# Side-chain replacements in a minibinder against a CBS domain-containing protein

The target was a CBS domain-containing protein from Myxococcota.

Target sequence: MLVSDIMTRNVLTVSPDASVQDIAWGLRIRGVSGAPVKDGDGHLLGIVSRTDLNDPSRVGESAPESSQTTAGEAMTPALFAVRDTDTVLDAAKRMVETGTHRLVVVDADGKLVGIVTPMDVLRCYVTRGGSLE

Starting binder sequence: PPALSPEVLEGMREALAGFDNLSPDQPEEGKRAMVEAMRDIVRSADFRSKRFMRRFFRLVAEDLLEDFGDDFDPEFLLEAF

Predicted complex (target, then binder):
């Protein structure tokens, strides 16, 4: 069972210049809890989550109307990734090792092709009768 | 990881099916059922000695409960993991 078999392919990404308000709306409309931050050249800069948007240390307690907080300012500036050809067990190990709730999935060229979450892995675990092997 | 008892596995399948069939408007009941089913897995057999699986299930529970919003305190549900 490979990551490509369980990953979400139509990934919402956001610009580092996107406002917190726009990001929150985008996450809600797409029904996702976080999105990779990607610049105009396609470089992955980090990940922004609903938790990040609700953290006063990231977005401040004031001034949502001023649009001073952007994805680049609120995001976690590190990404953890797996390959589309990695196993589901490899992805689960990476999630536990890093403590992250979202892994970006890249192909052999390093291009973003998906996102995988602990819930995706859980579905696989249950389907296989309690195994990730 | 060790095989699950048929009863525990069926409970998890039922919780997952219920979660997948819930209205988008009220996901909390399905998410709680999923977390409780995972707690049953953690408490069954010798899963207490399975640090990897306990940590993984905690990540799943955190992911499920992240969507509950600010007015919900997930700590009571996460204690079991």
């Amino acid at each position: 069972m490979l990551v490509s078999d369980i990953m979400t392919r139509n990934v919402l990404t956001v610009s580092p210049d996107a406002s917190v308000q726009d990001i929150a709306w985008g996450l809600r409309i797409r029904g996702v809890s976080g999105a990779p931050v990607k610049d105009g050249d396609g470089h992955l800069l980090g990940i922004v989550s609903r938790t990040d948007l609700n953290d006063p240390s990231r977005v401040g307690e004031s001034a949502p109307e001023s649009s001073q907080t952007t994805a680049g300012e609120a995001m976690t500036p590190a990404l953890f990734a797996v390959r589309d050809t990695d196993t589901v067990l490899d992805a689960a190990k990476r999630m536990v090792e890093t403590g992250t709730h979202r892994l970006v999935v890249v192909d052999a060229d390093g291009k973003l092709v998906g996102i995988v979450t602990p819930m995706d892995v859980l579905r696989c675990y249950v389907t296989r009768g309690g195994s990730l092997e | 990881p060790p095989a699950l008892s048929p009863e525990v596995l069926e409970g998890m399948r039922e919780a997952l099916a219920g979660f997948d069939n819930l209205s988008p408007d009220q996901p909390e009941e399905g998410k709680r059922a999923m977390v409780e089913a995972m707690r049953d897995i953690v408490r069954s057999a010798d899963f207490r000695s399975k640090r990897f699986m306990r940590r993984f299930f905690r990540l799943v529970a955190e992911d499920l409960l992240e969507d509950f919003g600010d007015d919900f305190d997930p700590e009571f549900l996460l204690e079991a993991f």

Every structure and binding outcome here was computed rather than measured.

## Mutant 1: P1→L and R13→S

In the starting design, the first reference, binder P1 grazed target S131 and E133, while R13 in helix 1 rested on target V126. The pair of replacements was predicted to be neutral, and the reference stayed. L1 packed against target Y125 and L132, but S13 hardly reached V126, so a gain may have offset a loss.

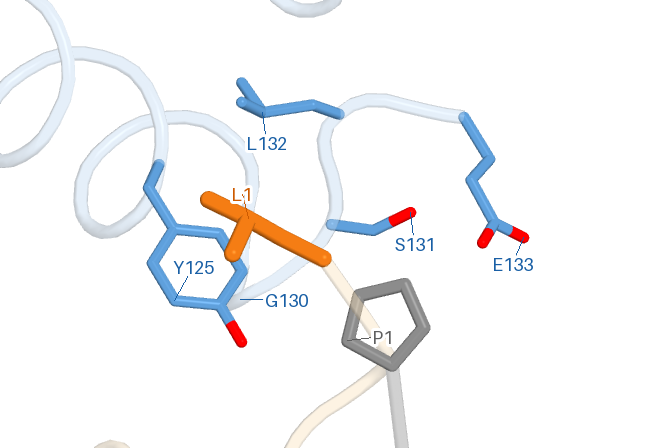
P1→L beside target Y125, S131, L132 and E133, with the old side chain gray, the new one orange and target residues blue. Each close-up shows one of several predicted models, with close polar atoms joined by dashes; some don't hold up in repeat predictions, and the text doesn't count them.

## Mutant 2: F57→Y and L64→M

In binder helix 3, F57 lay against target L122 and Y125, and L64 against target M119. The calculation disfavored this mutant. Y57 kept only L122, and M64 made little contact with M119, suggesting a looser fit on this hydrophobic surface.

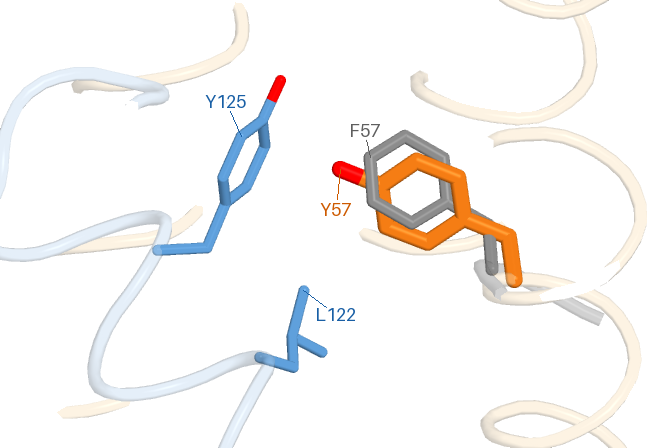
F57→Y with target L122 and Y125.

## Mutant 3: F19→Q and E62→H

Binder F19, in helix 1, touched target M119, and E62, in helix 3, both packed against and hydrogen-bonded to target H101. Together the replacements were predicted to be deleterious. Q19 formed a hydrogen bond to target R123, while H62 stayed against H101 without one. The new bond apparently did not make up for what was lost.

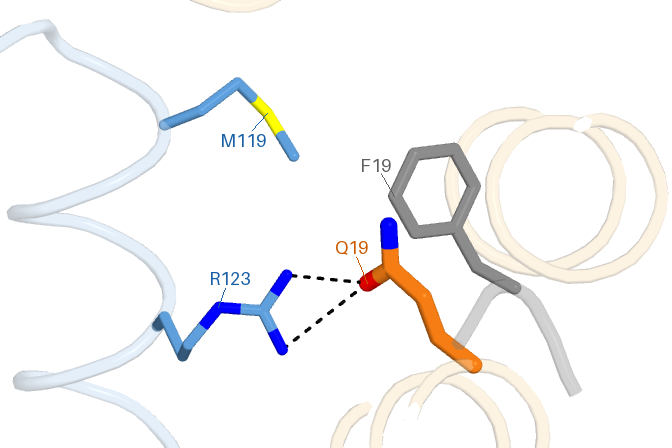
F19→Q with target M119 and R123.

## Mutant 4: A3→T and V60→I

A3, in the binder's opening loop, had no stable target contact, while V60 in helix 3 sat on target P118 and L122. This mutant was predicted to be beneficial and became the reference. T3 still had no steady partner, but I60 also reached target M119, as did binder M34. Isoleucine's extra carbon plausibly filled hydrophobic space, although neither replacement was tested alone.

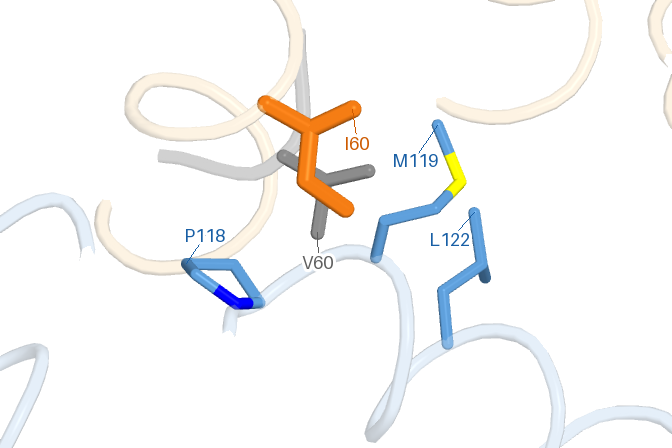
V60→I with target P118, M119 and L122.

## Mutant 5: F19→H and F52→L

Binder F19 contacted target M119, and F52 in helix 3 covered A92, K93 and V96 on a target helix. The combination was disfavored by the calculation. H19 only brushed target M119 and R123, and L52 lost A92. Leucine may have covered that helix less well than the broad phenyl ring.

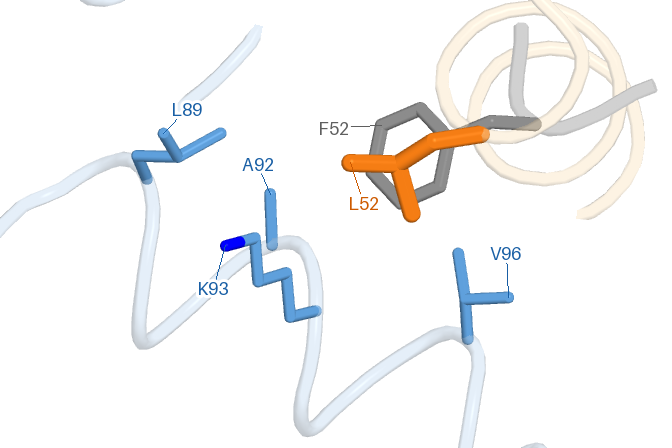
F52→L with target L89, A92, K93 and V96.

## Mutant 6: L16→T, E62→R and E66→N

L16 in binder helix 1 leaned on target R123 and V126; in helix 3, E62 and E66 hydrogen-bonded to target H101 and T51, respectively. The replacements were predicted to be strongly deleterious. The binder could not be placed reliably, leaving its contacts unknown. Shortening a hydrophobic side chain and removing negative charge near basic target residues may both have contributed.

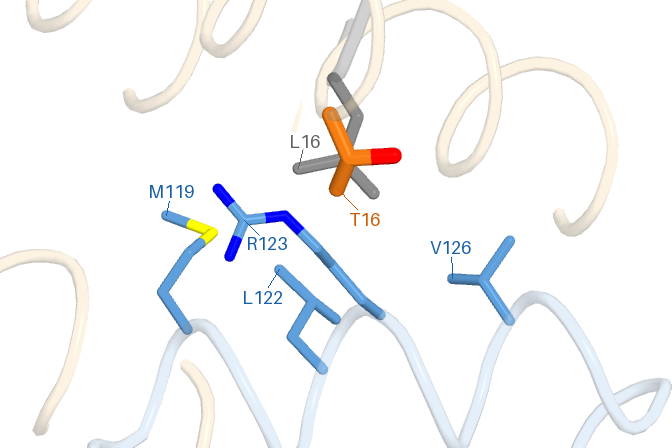
L16→T with target M119, L122, R123 and V126.

## Mutant 7: F19→E and E62→Y

In the reference, F19 met target M119, and E62 hydrogen-bonded to target H101. The calculation strongly disfavored this mutant. E19 found no steady partner, Y62 lay on H101 without a hydrogen bond, and the backbone of binder L59 lost its bond to H101. Poorer polar pairing around that histidine was one possible cause.

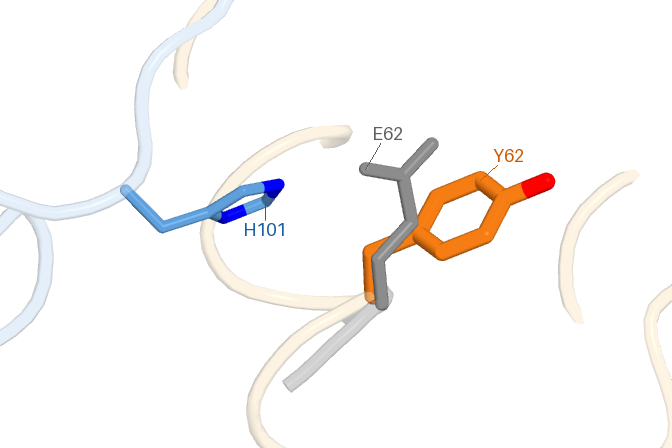
E62→Y with target H101.

## Mutant 8: R13→M and M53→S

Binder R13 packed against target V126, and M53 in helix 3 against target Y125. A strongly deleterious effect was predicted. M13 retained V126, whereas S53 made no lasting contact. Serine was probably too short and polar to cover the tyrosine ring, even though binder F47 now touched it; the change at position 13 could also have mattered.

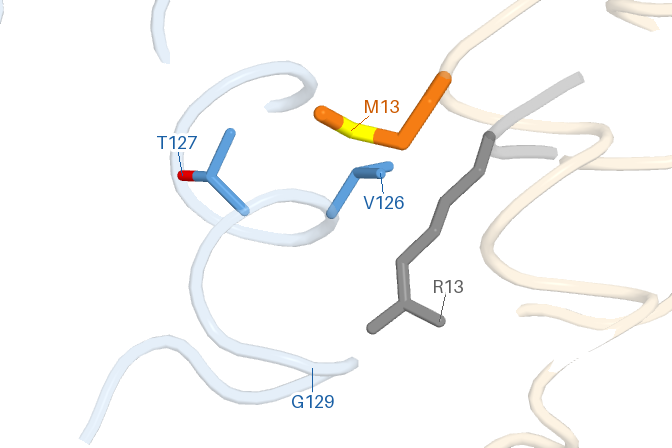
R13→M with target V126, T127 and G129.

## Mutant 9: M34→K and F52→Y

M34 in binder helix 2 touched target M119, while F52 spanned target A92, K93 and V96. This pair was heavily disfavored. K34 had no stable target contact, and Y52 packed on target L89 instead of the former patch. A charge and a hydroxyl may each have been hard to accommodate where nonpolar groups had sat.

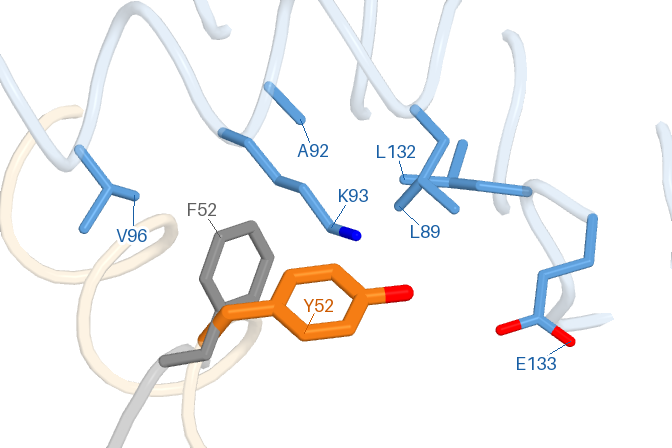
F52→Y with target L89, A92, K93 and V96.

## Mutant 10: L9→S and L59→Q

Binder L9, in helix 1, contacted target V126 and G129. L59, in helix 3, nestled among target M95, G99, H101 and P118. The mutant was predicted to be highly deleterious. S9 lost steady contact, and Q59 only skimmed its surroundings. Polar side chains are costly to bury without hydrogen-bond partners, which may explain the result.

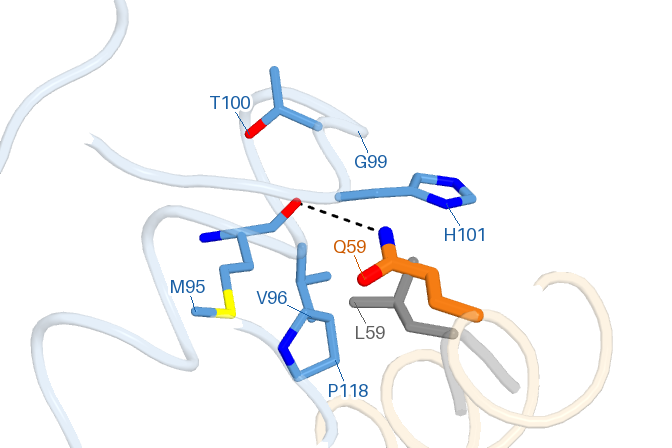
L59→Q with target M95, G99, H101 and P118.

## Mutant 11: F19→H, F56→L and F57→A

Binder F19 rested on target M119. In helix 3, F56 contacted target A92, V96, P118 and V121, and F57 lightly touched target L122 and Y125. The calculation disfavored the combination by a wide margin. L56 kept P118 and V121, while H19 and A57 had no consistent contacts. Removing neighboring rings together may have taken too much bulk from helix 3, but no single replacement could be blamed.

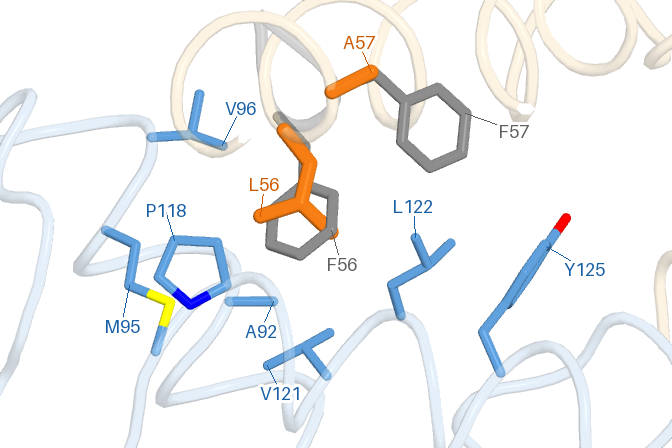
F56→L and F57→A with target V96, P118, V121, L122 and Y125.

## Mutant 12: I41→K, F56→Q and F57→N

I41 in binder helix 2 lay against target Y125. Binder F56 sat among target A92, V96, P118 and V121, and F57 grazed target L122 and Y125. These replacements were predicted to be strongly deleterious. No trustworthy arrangement of the complex emerged. Charged and polar groups probably disrupted the binder's hydrophobic face, and perhaps its fold.

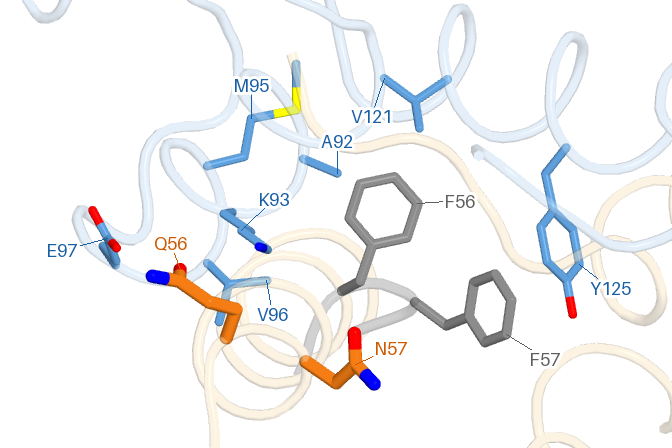
F56→Q and F57→N, overlaid on the reference pose, with target A92, V96, V121 and Y125.

## Mutant 13: F52→T, F56→L and E62→P

Along binder helix 3, F52 and F56 shared target A92 and V96 among their partners, and E62 hydrogen-bonded to target H101. The mutant was sharply disfavored, and its position on the target was uncertain. Proline lacks the backbone amide hydrogen that a helix relies on, so it may have distorted helix 3, while threonine offered less packing surface than phenylalanine.

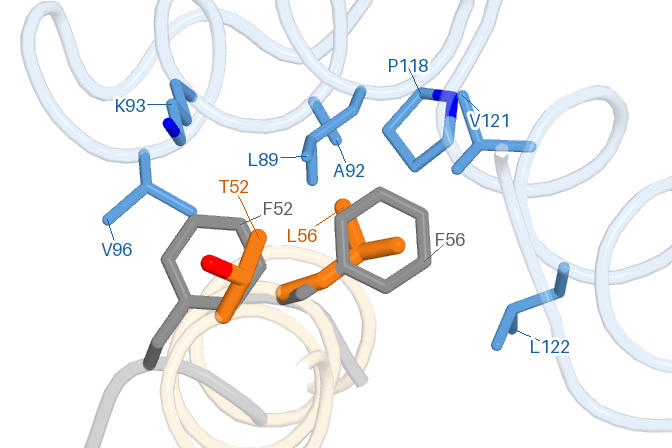
F56→L and F52→T with target A92, K93, V96, P118 and V121.

## Mutant 14: L9→V, M12→L and F19→H

In binder helix 1, L9 touched target V126 and G129, M12 touched target L122 and V126, and F19 touched target M119. The calculation favored this mutant, which became the reference. V9 kept its partners, L12 kept L122, and H19 merely brushed target R123. Elsewhere, binder P1 settled on target L89 and K93, and the backbone of P2 hydrogen-bonded to target Y125. Contacts at the replaced positions did not explain the gain; a better-seated N-terminus might have.

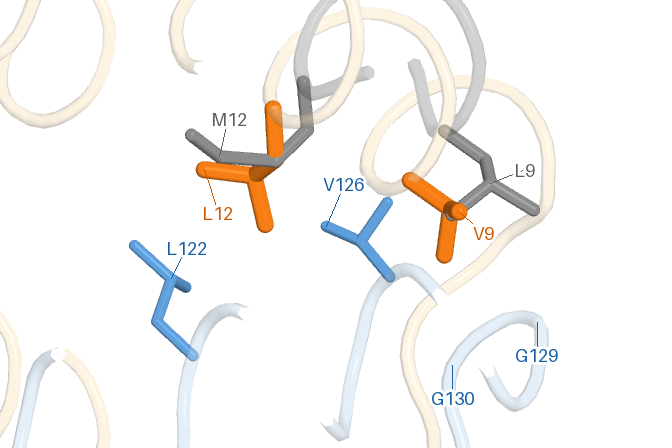
L9→V and M12→L with target L122, V126, G129 and G130.

## Mutant 15: L16→A and F52→Y

In the new reference, L16 packed against target R123 and V126, and F52 against target A92 and V96. The predicted effect was strongly deleterious. A16 had no steady contact, Y52 held only V96, and binder I60 lost target M119. Alanine was probably too short to bridge the gap, and the tyrosine hydroxyl may again have spoiled the ring's fit.

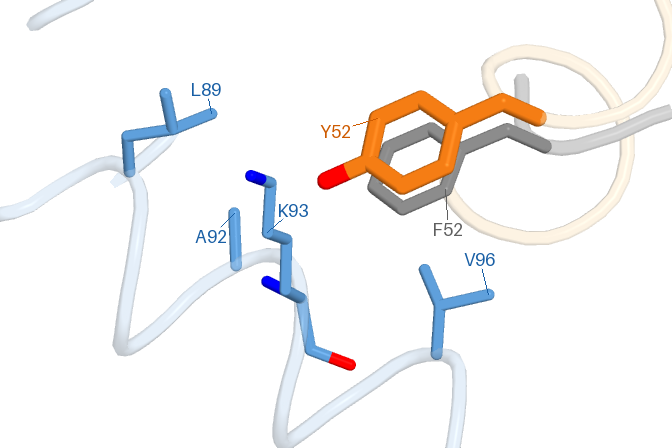
F52→Y beside target L89, A92, K93 and V96.

## Mutant 16: L4→V, L59→V and E66→G

Binder loop residue L4 lay on target Y125 and G130, with a hydrogen bond between its backbone and that of G130. Binder L59 contacted target M95, G99, H101 and P118, and E66 hydrogen-bonded to target T51. The calculation strongly disfavored the set. V4 scarcely reached Y125, V59 lost G99 and H101, and G66 made no stable contact. Each shorter residue seemed to lack the necessary reach.

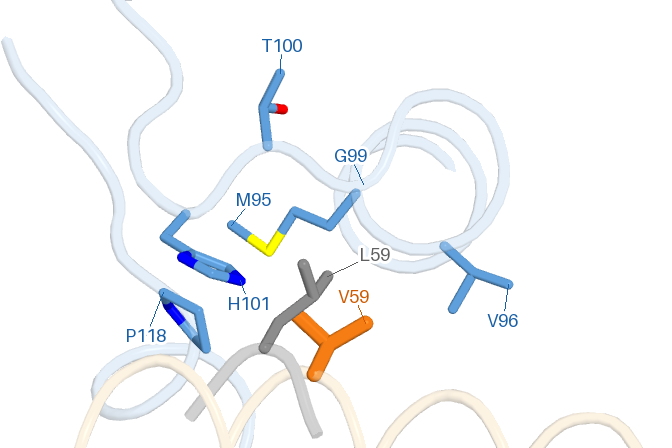
L59→V with target M95, G99, H101 and P118.

## Mutant 17: R13→F and L59→T

Binder R13 packed on target V126 and hydrogen-bonded to its backbone, while L59 sat among target M95, G99, H101 and P118. This mutant was predicted to be highly deleterious. It could not be positioned with confidence. Threonine may have underfilled the site of L59, and a phenyl ring could not have supplied arginine's hydrogen bond.

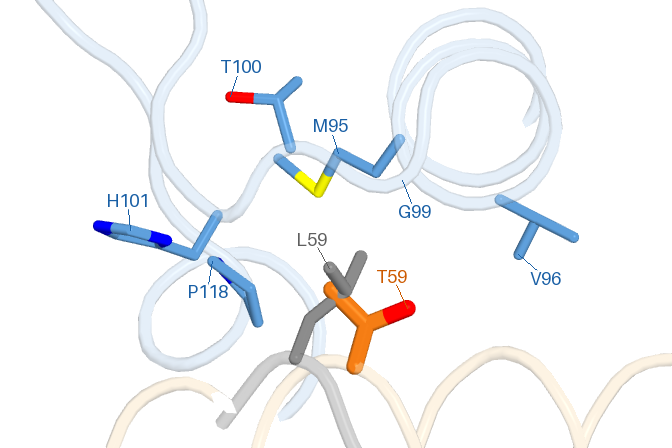
L59→T with target M95, G99, H101 and P118.

## Mutant 18: R55→F and E66→G

In binder helix 3, R55 leaned on target V96, and E66 hydrogen-bonded to the side chain and backbone of target T51. The pair was disfavored by the calculation. F55 preserved the V96 contact, but G66 lost T51, and binder D67 lost its salt bridge to target R50. Weakening this polar patch was the likelier cause.

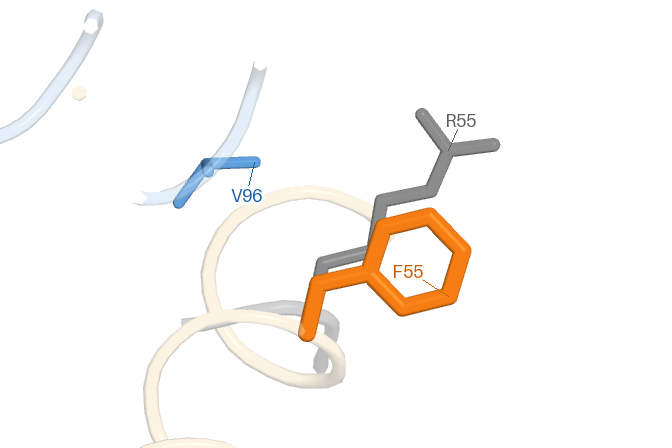
R55→F with target V96.

## Mutant 19: A37→G and F56→L

A37 in binder helix 2 had no regular target partner, while F56 contacted target V96, P118, V121 and L122. The replacements were predicted to be beneficial, and the mutant became the reference. G37 likewise had no partner, L56 kept V96 and P118, and binder M34 regained target M119. The contacts did not clearly explain the gain. Earlier mutants with F56→L had also lost F52 or F57, so leucine may have suited this position when those rings remained.

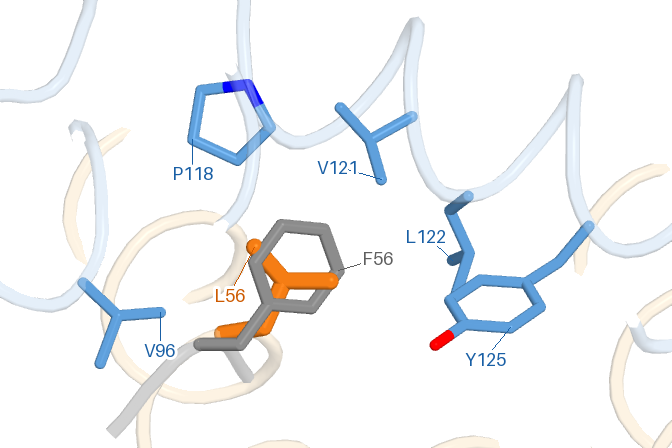
F56→L with target V96, P118, V121 and L122.

## The resulting design

Mutant 19 was the best design overall, and the calculation strongly favored it over the start. It carried A3→T, L9→V, M12→L, F19→H, A37→G, F56→L and V60→I, and its interface was predicted with confidence.

Final binder sequence: PPTLSPEVVEGLREALAGHDNLSPDQPEEGKRAMVEGMRDIVRSADFRSKRFMRRLFRLIAEDLLEDFGDDFDPEFLLEAF

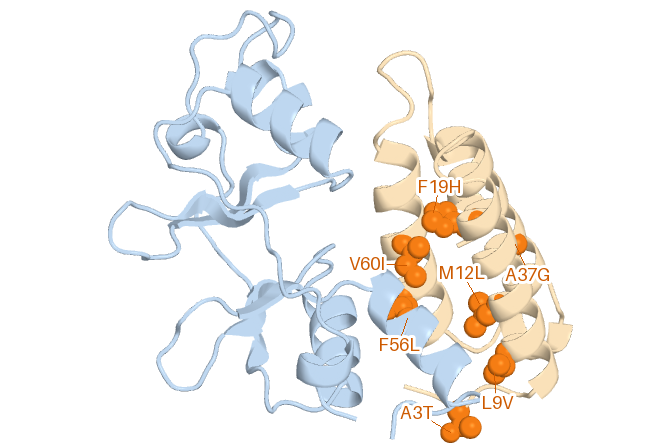
The whole final complex, with the target pale blue, the binder pale orange and side chains that differ from the start as orange spheres.

## What this target wants from a binder

The predictions favored a hydrophobic face on binder helix 3. Phenylalanine at 52 covered target A92, K93 and V96; leucine at 59 fitted among target M95, G99, H101 and P118; and isoleucine at 60 spanned target P118, M119 and L122. Binder M53, L56, F57 and L64 completed that face. Nonpolar side chains at binder positions 4, 9, 12, 16 and 34 extended the coverage along the target from M119 to G130. Larger was not always better, since favored mutants included valine at 9, histidine at 19 and leucine at 56.

Beside this face, the predictions favored acidic binder residues: E62 paired with target H101, D63 with target R102, E66 with target T51, D67 with target R50, and D20 with target R123. Of these, only E62 and E66 were ever replaced.

Because replacements always came in groups, advice on any single position remains an inference. The predictions argued against shortening or adding polarity at binder L16, M53 or L59, putting a charge at 34 or 41, replacing F52 even with tyrosine, removing the rings at 56 and 57 together, and giving up the glutamates at 62 and 66.